The binder covers a patch of beta strands, a short helix and adjoining loops on an MD-2-related lipid-recognition domain-containing protein from Chironomus. The binder is a nanobody (VHH), numbered sequentially along its chain, as is the target. All structures and changes in binding described here come from computation, not experiment.

Target sequence: MKGKFASLILFSFIAFVSLTDMKFSRCGDNNIYRGLNCAINRVAIEGCNVNVTKDCSLKRGNNASMVVDFTPDFDAENSTVTIHAITFGEKAWPGMDTNGCKFMTCPIESGVNNTYSYGVQVSYTYPLATVPIRVVFASNNQPKCCFVTKIKIEKSN

Starting nanobody: QVQLQESGGGLVQAGGSLRLSCAASGSNVRFVRAGWYRQAPGKQRELVAVIVRENTKYADSVKGRFTISRDNAKNTVYLQMDSLRPEDTAVYYCNAVSFYDGGAEYWGQGTQVTVSS

Here is the predicted structure of the unmutated complex.
Amino acid sequence: MKGKFASLILFSFIAFVSLTDMKFSRCGDNNIYRGLNCAINRVAIEGCNVNVTKDCSLKRGNNASMVVDFTPDFDAENSTVTIHAITFGEKAWPGMDTNGCKFMTCPIESGVNNTYSYGVQVSYTYPLATVPIRVVFASNNQPKCCFVTKIKIEKSN
Amino acid sequence: QVQLQESGGGLVQAGGSLRLSCAASGSNVRFVRAGWYRQAPGKQRELVAVIVRENTKYADSVKGRFTISRDNAKNTVYLQMDSLRPEDTAVYYCNAVSFYDGGAEYWGQGTQVTVSS
């Protein structure tokens, strides 16, 4: 008997799966985020080191992507997506392309599952910090979906 | 930078099938979003199919007949086109959004699909 085909299959599967489910929360009692009922079904990060801390830990120089599965409670032709670091005040994530339709399917349809996927190479200029981030999906300058999750940027090897 | 090259277009009888391929070459060829668009003479370009991870969406006019898929190991996106109709005649363009470079968007040059009666 020969196991040569099984070995090739194992290598392929290992290479493609590295998503880490993230804990996340609603955006709280802020008036502009109050009452949002867009269902966030899953927040996952590719490239997150799960065995180090309860926080997502991303090494500078490595690739990372955020994947958000959601079920909108609204219809929209397009959406902007913003990411802000919640540190001392709120700061927009540097260099982000906020045109959400490049990273999901538009138009957005109420009740229809959608996936947002946004990838970056983790910059060597990103601060070495553990920060909560707020992610907002908006249409016509009005927030429609919102969540907060926590990530850590660590130095490269 | 990324370059996209379509192939698989051509002339086919109504009811037939074609498979379009979009091969990506260059550095940093990983995509977060890929899709197919088409433009018939005198008409506006329209979305045919899009894929983000495992989530797919299709134009109503092609649902049940066309299937988008991707092979990440080959950096290739496919459009399987079955039960072709004369109204599917168009130039088909591949589109992709890069994982890198702040989500840079790339377009292929297009491939002609002609469906005869």

The nanobody's CDR1 reaches the target's helix (Cys101 to Phe103) and the strand residues Glu46 and Ser117. CDR2 lies mainly along the target's loops around Thr105, Glu109 and Asn113, while CDR3 touches both the helix and the strand carrying Asn63 and Ser65. Each variant is built on the template, meaning the best design so far.

## Variant 1: positions 33 and 55

With the starting design as the baseline, p.Arg33Tyr/p.Asn55Val sharply lowers predicted affinity. In the template, Arg33 hydrogen-bonds to the target's backbone at Cys101 and Met104, and Asn55 does so at Asn113. Tyrosine lacks arginine's multiple donors and valine's side chain has none, so either loss could matter. The variant cannot be placed reliably on the target and is dropped.

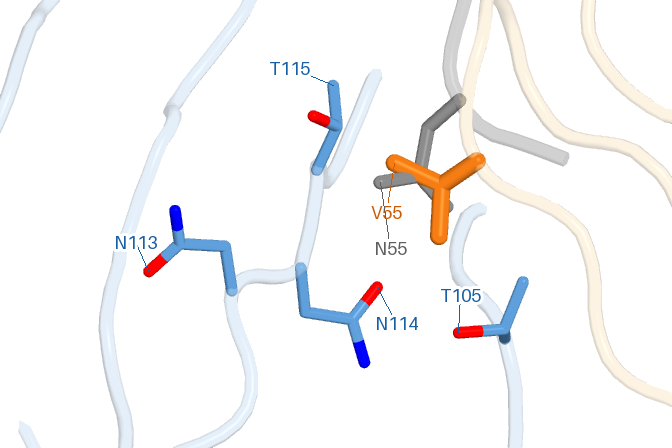
The p.Asn55Val site near Thr105, Asn113 and Thr115, with the old side chain gray, the new one orange and target residues blue. Each close-up shows one of several predicted models, with close polar atoms joined by dashes; the discussion ignores those that don't recur across predictions.

## Variant 2: positions 98 and 99

Against the template, p.Ser98Ala/p.Phe99Tyr is predicted to make a better binder. Tyr99 keeps phenylalanine's contact with the target's Ser65, and its hydroxyl adds a hydrogen bond to Ser117. Ala98 grazes the target's Phe103, where serine had no stable contact. The binder's Val52 and Tyr100 also gain contacts, with Phe103 and Gly119 respectively. Neither substitution can be credited alone, and both enter the template.

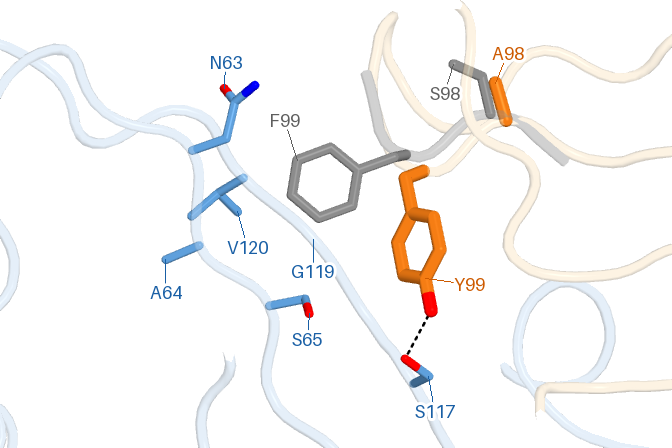
The p.Ser98Ala/p.Phe99Tyr sites with the target's Ser65, Ser117 and Gly119.

## Variant 3: positions 32 and 99

Given p.Val32Ile/p.Tyr99Ala, the nanobody is expected to be a looser partner. Ile32 meets the target's Phe103 and Ser117 just as valine did. Ala99, however, gives up Ser65 and the Ser117 hydrogen bond, and only brushes Gly119. The lost side-chain bulk is the likelier cause, despite a new salt bridge from the binder's Arg53 to Glu46. The template stays.

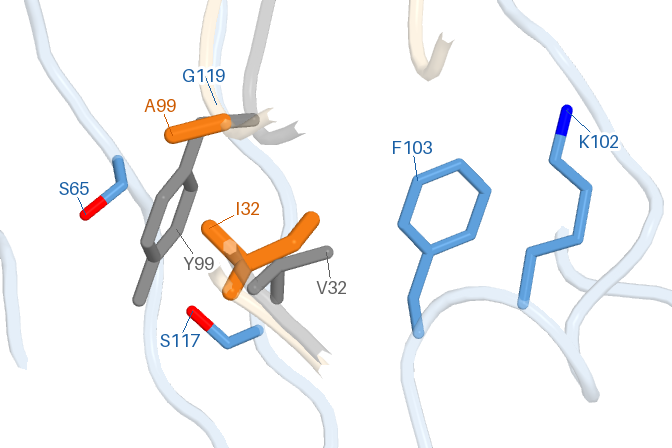
The p.Val32Ile/p.Tyr99Ala sites with the target's Ser65, Phe103, Ser117 and Gly119.

## Variant 4: positions 52 and 102

The binder with p.Val52Ser/p.Gly102Trp is predicted to bind far less avidly than the template. Val52 rests against the target's Phe103 and Met104, hydrophobic neighbors that offer serine little. The binder's Gly102 skims the target's Asp97 and Lys102, and tryptophan may crowd or stiffen this part of CDR3. No dependable complex emerges to test either idea, and both substitutions are discarded.

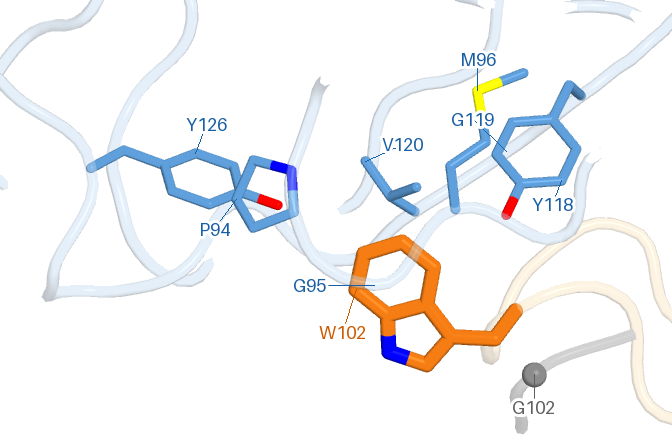
The p.Gly102Trp site with the target's Met96, Tyr118, Val120 and Tyr126.

## Variant 5: positions 53 and 100

Relative to the template, p.Arg53Tyr/p.Tyr100Thr lowers computed affinity. Tyr53 keeps arginine's contact with the target's Val67, adds Leu19 and Ser117, and hydrogen-bonds to Glu46. Thr100 retains Asn63 but no longer reaches the target's Gly119 and Val120, and the binder's Tyr99 loses its bond to Ser117. These CDR3 losses seem to outweigh the additions, and the template is unchanged.

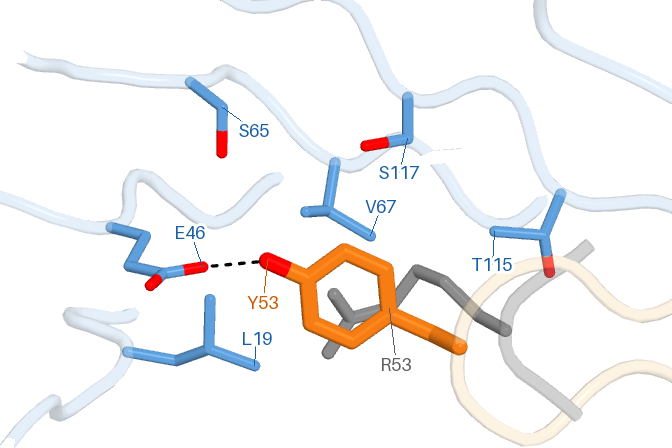
The p.Arg53Tyr site with the target's Leu19, Glu46, Val67 and Ser117.

## Variant 6: positions 53 and 102

The pair p.Arg53Leu/p.Gly102Tyr is predicted to leave the nanobody a much poorer binder, and its placement is uncertain. Leucine removes the charge and reach of Arg53, which touches the target's Val67. Tyrosine again puts a ring in place of the binder's flexible Gly102. That echoes variant 4 but does not isolate the cause. The template stands.

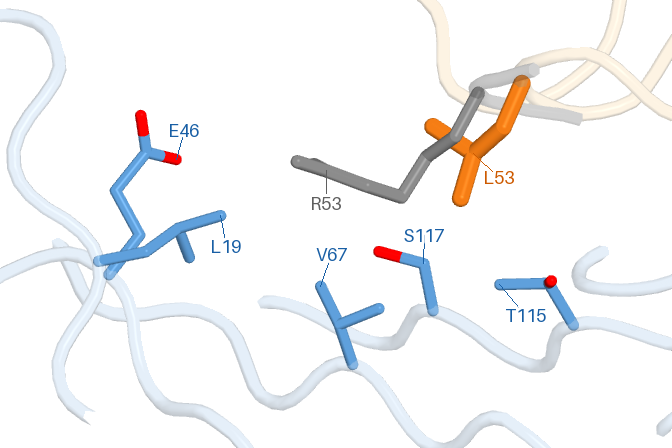
The p.Arg53Leu site with the target's Leu19, Glu46 and Val67.

## Variant 7: positions 30 and 52

With p.Arg30Lys/p.Val52Tyr, the target is expected to find the nanobody a far looser partner. Lysine keeps the charge with which Arg30 pairs with the target's Glu46, but lacks its two-pronged hydrogen bonding. Tyrosine may be too large for valine's place beside the target's Phe103 and Met104. No credible binding geometry results, and neither substitution is kept.

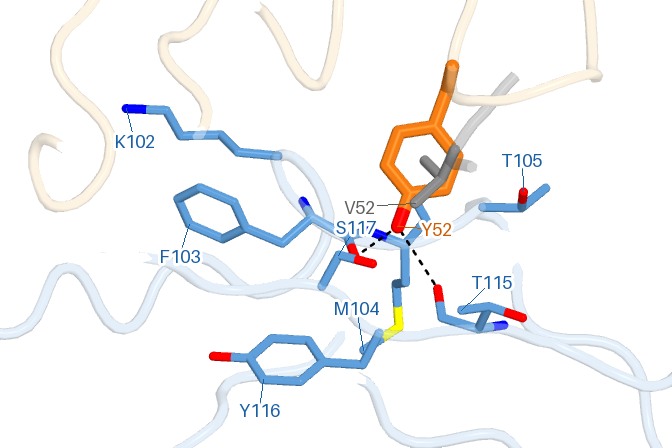
The p.Val52Tyr site with the target's Phe103, Met104 and Thr105.

## Variant 8: positions 57 and 103

Binding with p.Lys57Pro/p.Gly103Phe is modelled as far less avid than the template's. Lys57 lies along the target's Thr105, Cys106 and Pro107 and forms a salt bridge with Glu109, which proline cannot do. The binder's Gly103 makes a backbone hydrogen bond to the target's Lys102, an approach a ring could obstruct. The complex is too uncertain to show which matters, and the template remains.

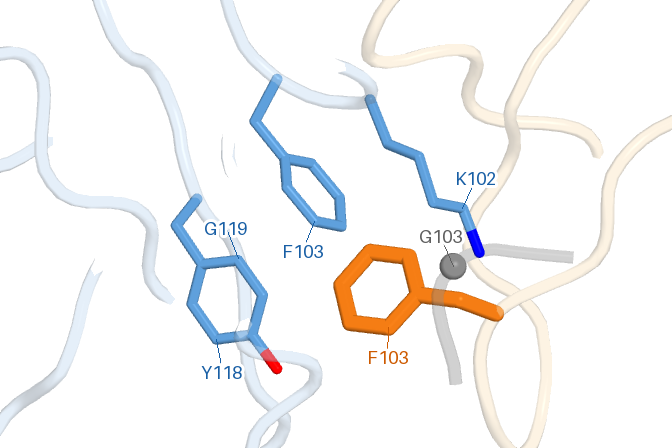
The p.Gly103Phe site with the target's Lys102 and Phe103, the variant laid onto the template's pose.

## Variant 9: positions 32 and 100

Compared with the template, p.Val32Pro/p.Tyr100Phe reduces predicted affinity. Pro32 still touches the target's Ser117 but loses valine's contact with Phe103. Phe100 keeps tyrosine's contacts with the target's Asn63, Gly119 and Val120 and adds Ala64. Proline, which also constrains the CDR1 backbone, is therefore the stronger suspect. Neither is carried forward.

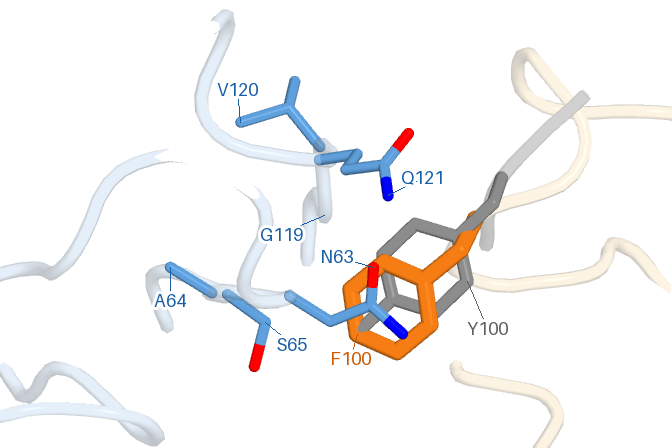
The p.Tyr100Phe site with the target's Asn63, Ala64, Gly119 and Val120.

## Variant 10: positions 52 and 99

The combination p.Val52Tyr/p.Tyr99Ser is predicted to give a far poorer binder, with no trustworthy position on the target. Tyr52 may again crowd the target's Phe103 and Met104. Ser99 keeps a hydroxyl but is probably too short to cover the target's Ser65 and reach Ser117 as tyrosine does. The template is retained.

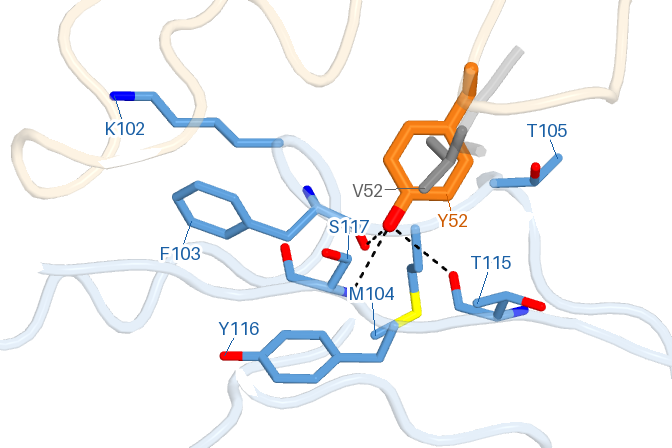
The p.Val52Tyr site with the target's Phe103, Met104 and Thr115.

## Variant 11: positions 53 and 100

If p.Arg53Ile/p.Tyr100Phe is introduced, the target is expected to find an essentially unchanged partner. Ile53 exchanges arginine's contact with the target's Val67 for Thr115 and Ser117, while Phe100 again adds Ala64. Unless the two effects cancel, neither the charge at 53 nor the hydroxyl at 100 appears essential. The template stays.

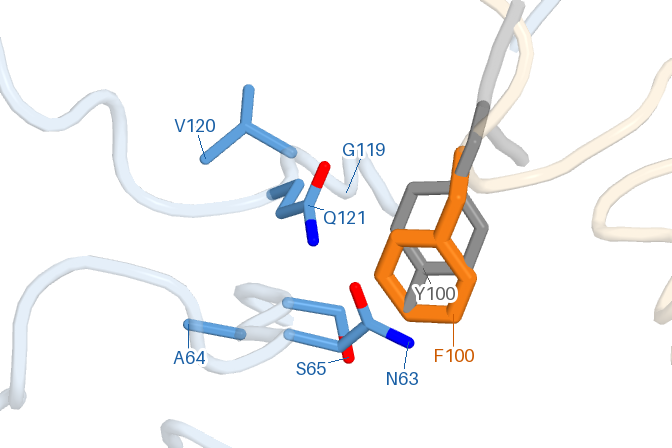
The p.Tyr100Phe site with the target's Asn63, Ala64, Ser65 and Val120.

## Variant 12: positions 53 and 100

The nanobody with p.Arg53Leu/p.Tyr100Ser is predicted to bind much less avidly, and it finds no convincing pose. Serine removes the ring that spans the target's Asn63, Gly119 and Val120, a plausible cause given variant 5. Isoleucine was tolerated at the binder's position 53, but both Leu53 variants fare badly, so leucine cannot be cleared. Both substitutions are dropped.

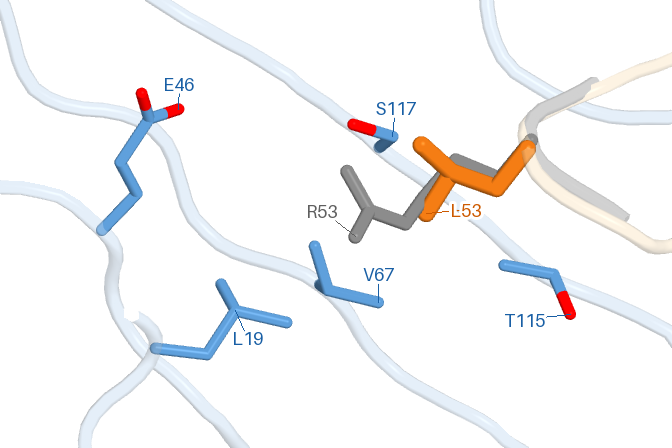
The p.Arg53Leu site with the target's Val67, Thr115 and Ser117.

## Variant 13: positions 33 and 97

From the template's baseline, p.Arg33Ala/p.Val97Asp steeply lowers computed affinity. Alanine cannot supply Arg33's hydrogen bond to the target's Cys101 backbone. Aspartate replaces the binder's Val97, which sits against the target's Lys102 and Phe103. Although the lysine is nearby, burying a carboxylate beside the ring could be costly. The binding mode is unresolved, and the template stands.

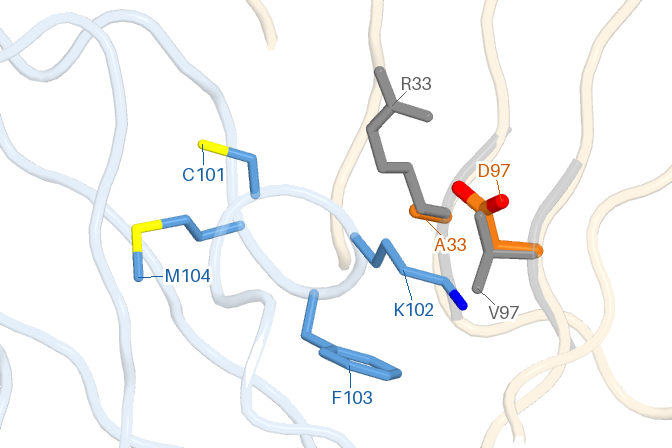
The p.Arg33Ala/p.Val97Asp sites with the target's Cys101, Lys102 and Phe103, the variant laid onto the template's pose.

## Variant 14: positions 100 and 103

Against the template, p.Tyr100Phe/p.Gly103Ile is predicted to yield a poorer binder. Ile103 touches the target's Phe103 but loses glycine's backbone bond to Lys102. Phe100 now has no lasting contact, Tyr99 leaves the target's Ser65 and Ser117 for Gly119, and Arg53 replaces Arg30 as the partner of the target's Glu46. Since Phe100 sat well in earlier variants, isoleucine probably shifts the binder. The variant is set aside.

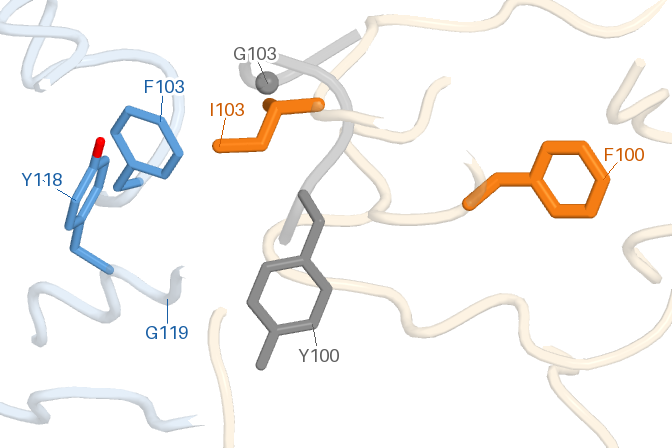
The p.Tyr100Phe/p.Gly103Ile sites with the target's Phe103, Tyr118 and Gly119, the template laid onto the new pose.

## Variant 15: positions 57 and 97

Carrying p.Lys57Tyr/p.Val97Leu, the nanobody is expected to be a much looser partner. Tyr57 keeps the target's Cys106 and Pro107 but loses Thr105 and the Glu109 salt bridge. Leu97 meets the same helix residues as valine, yet the binder's Gly103 loses its bond to Lys102 and Val50 lets go of Thr105. Lost charge pairing and extra bulk at the helix may both contribute. The template is unchanged.

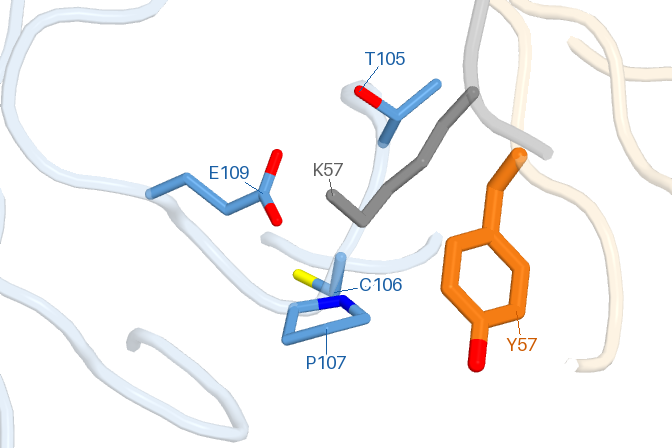
The p.Lys57Tyr site with the target's Thr105, Cys106, Pro107 and Glu109.

## Variant 16: positions 99 and 100

The binder with p.Tyr99Leu/p.Tyr100Phe is predicted to bind more avidly than the template. Leu99 gives up the hydrogen bond to the target's Ser117 but keeps Ser65, and now lies against Gly119 with a backbone-to-backbone hydrogen bond. Phe100 adds the target's Ala64 and Ser65 to Asn63, Gly119 and Val120. A closer fit of CDR3 to the strands plausibly explains the gain, even though the binder's Arg53 now approaches the target's like-charged Arg42. Both substitutions are kept.

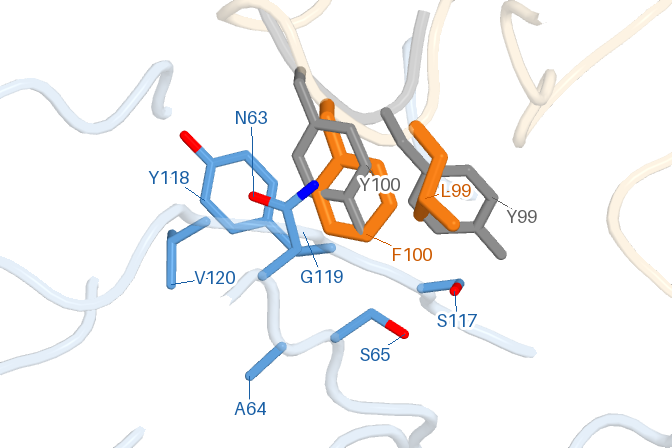
The p.Tyr99Leu/p.Tyr100Phe sites with the target's Asn63, Ala64, Ser65, Gly119 and Val120.

## What the predictions favor

Variant 16 is the best design overall. It differs from the start by p.Ser98Ala/p.Phe99Leu/p.Tyr100Phe, has a confidently modelled interface and is predicted to bind far better.

Final nanobody: QVQLQESGGGLVQAGGSLRLSCAASGSNVRFVRAGWYRQAPGKQRELVAVIVRENTKYADSVKGRFTISRDNAKNTVYLQMDSLRPEDTAVYYCNAVALFDGGAEYWGQGTQVTVSS

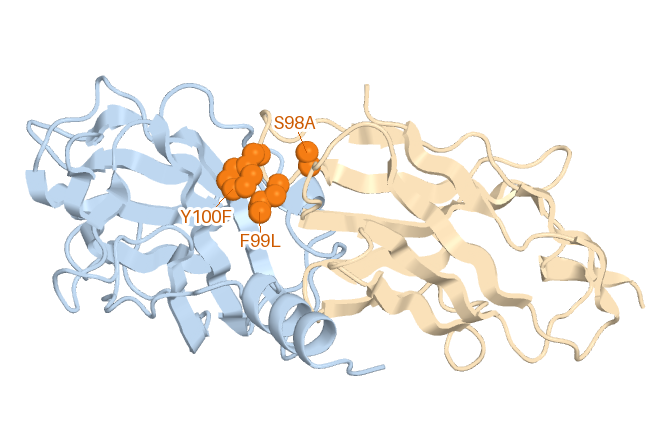
The final complex, with the target pale blue, the binder pale orange and side chains that differ from the start as orange spheres.

Because substitutions came in pairs, the preferences at single positions are inferences. On the target's strands, the predictions favor a substantial side chain at binder position 99 and an aromatic ring at 100. Leucine with phenylalanine does best, covering Asn63 to Ser65, Gly119 and Val120, while variants with small residues at either position fare worse.

Around the target's helix, they favor compact hydrophobic side chains, with valine at binder positions 32, 52 and 97. The binder's Gly102 and Gly103 are best left without bulky replacements. The polar anchors worth keeping are Arg30 to the target's Glu46, Arg33 to its Cys101 backbone, Asn55 to its Asn113 backbone and Lys57 to its Glu109. Binder position 53 appears to accept isoleucine as well as arginine, but leucine there, like proline at 32 and tyrosine at 52, occurs only in designs predicted to bind more weakly.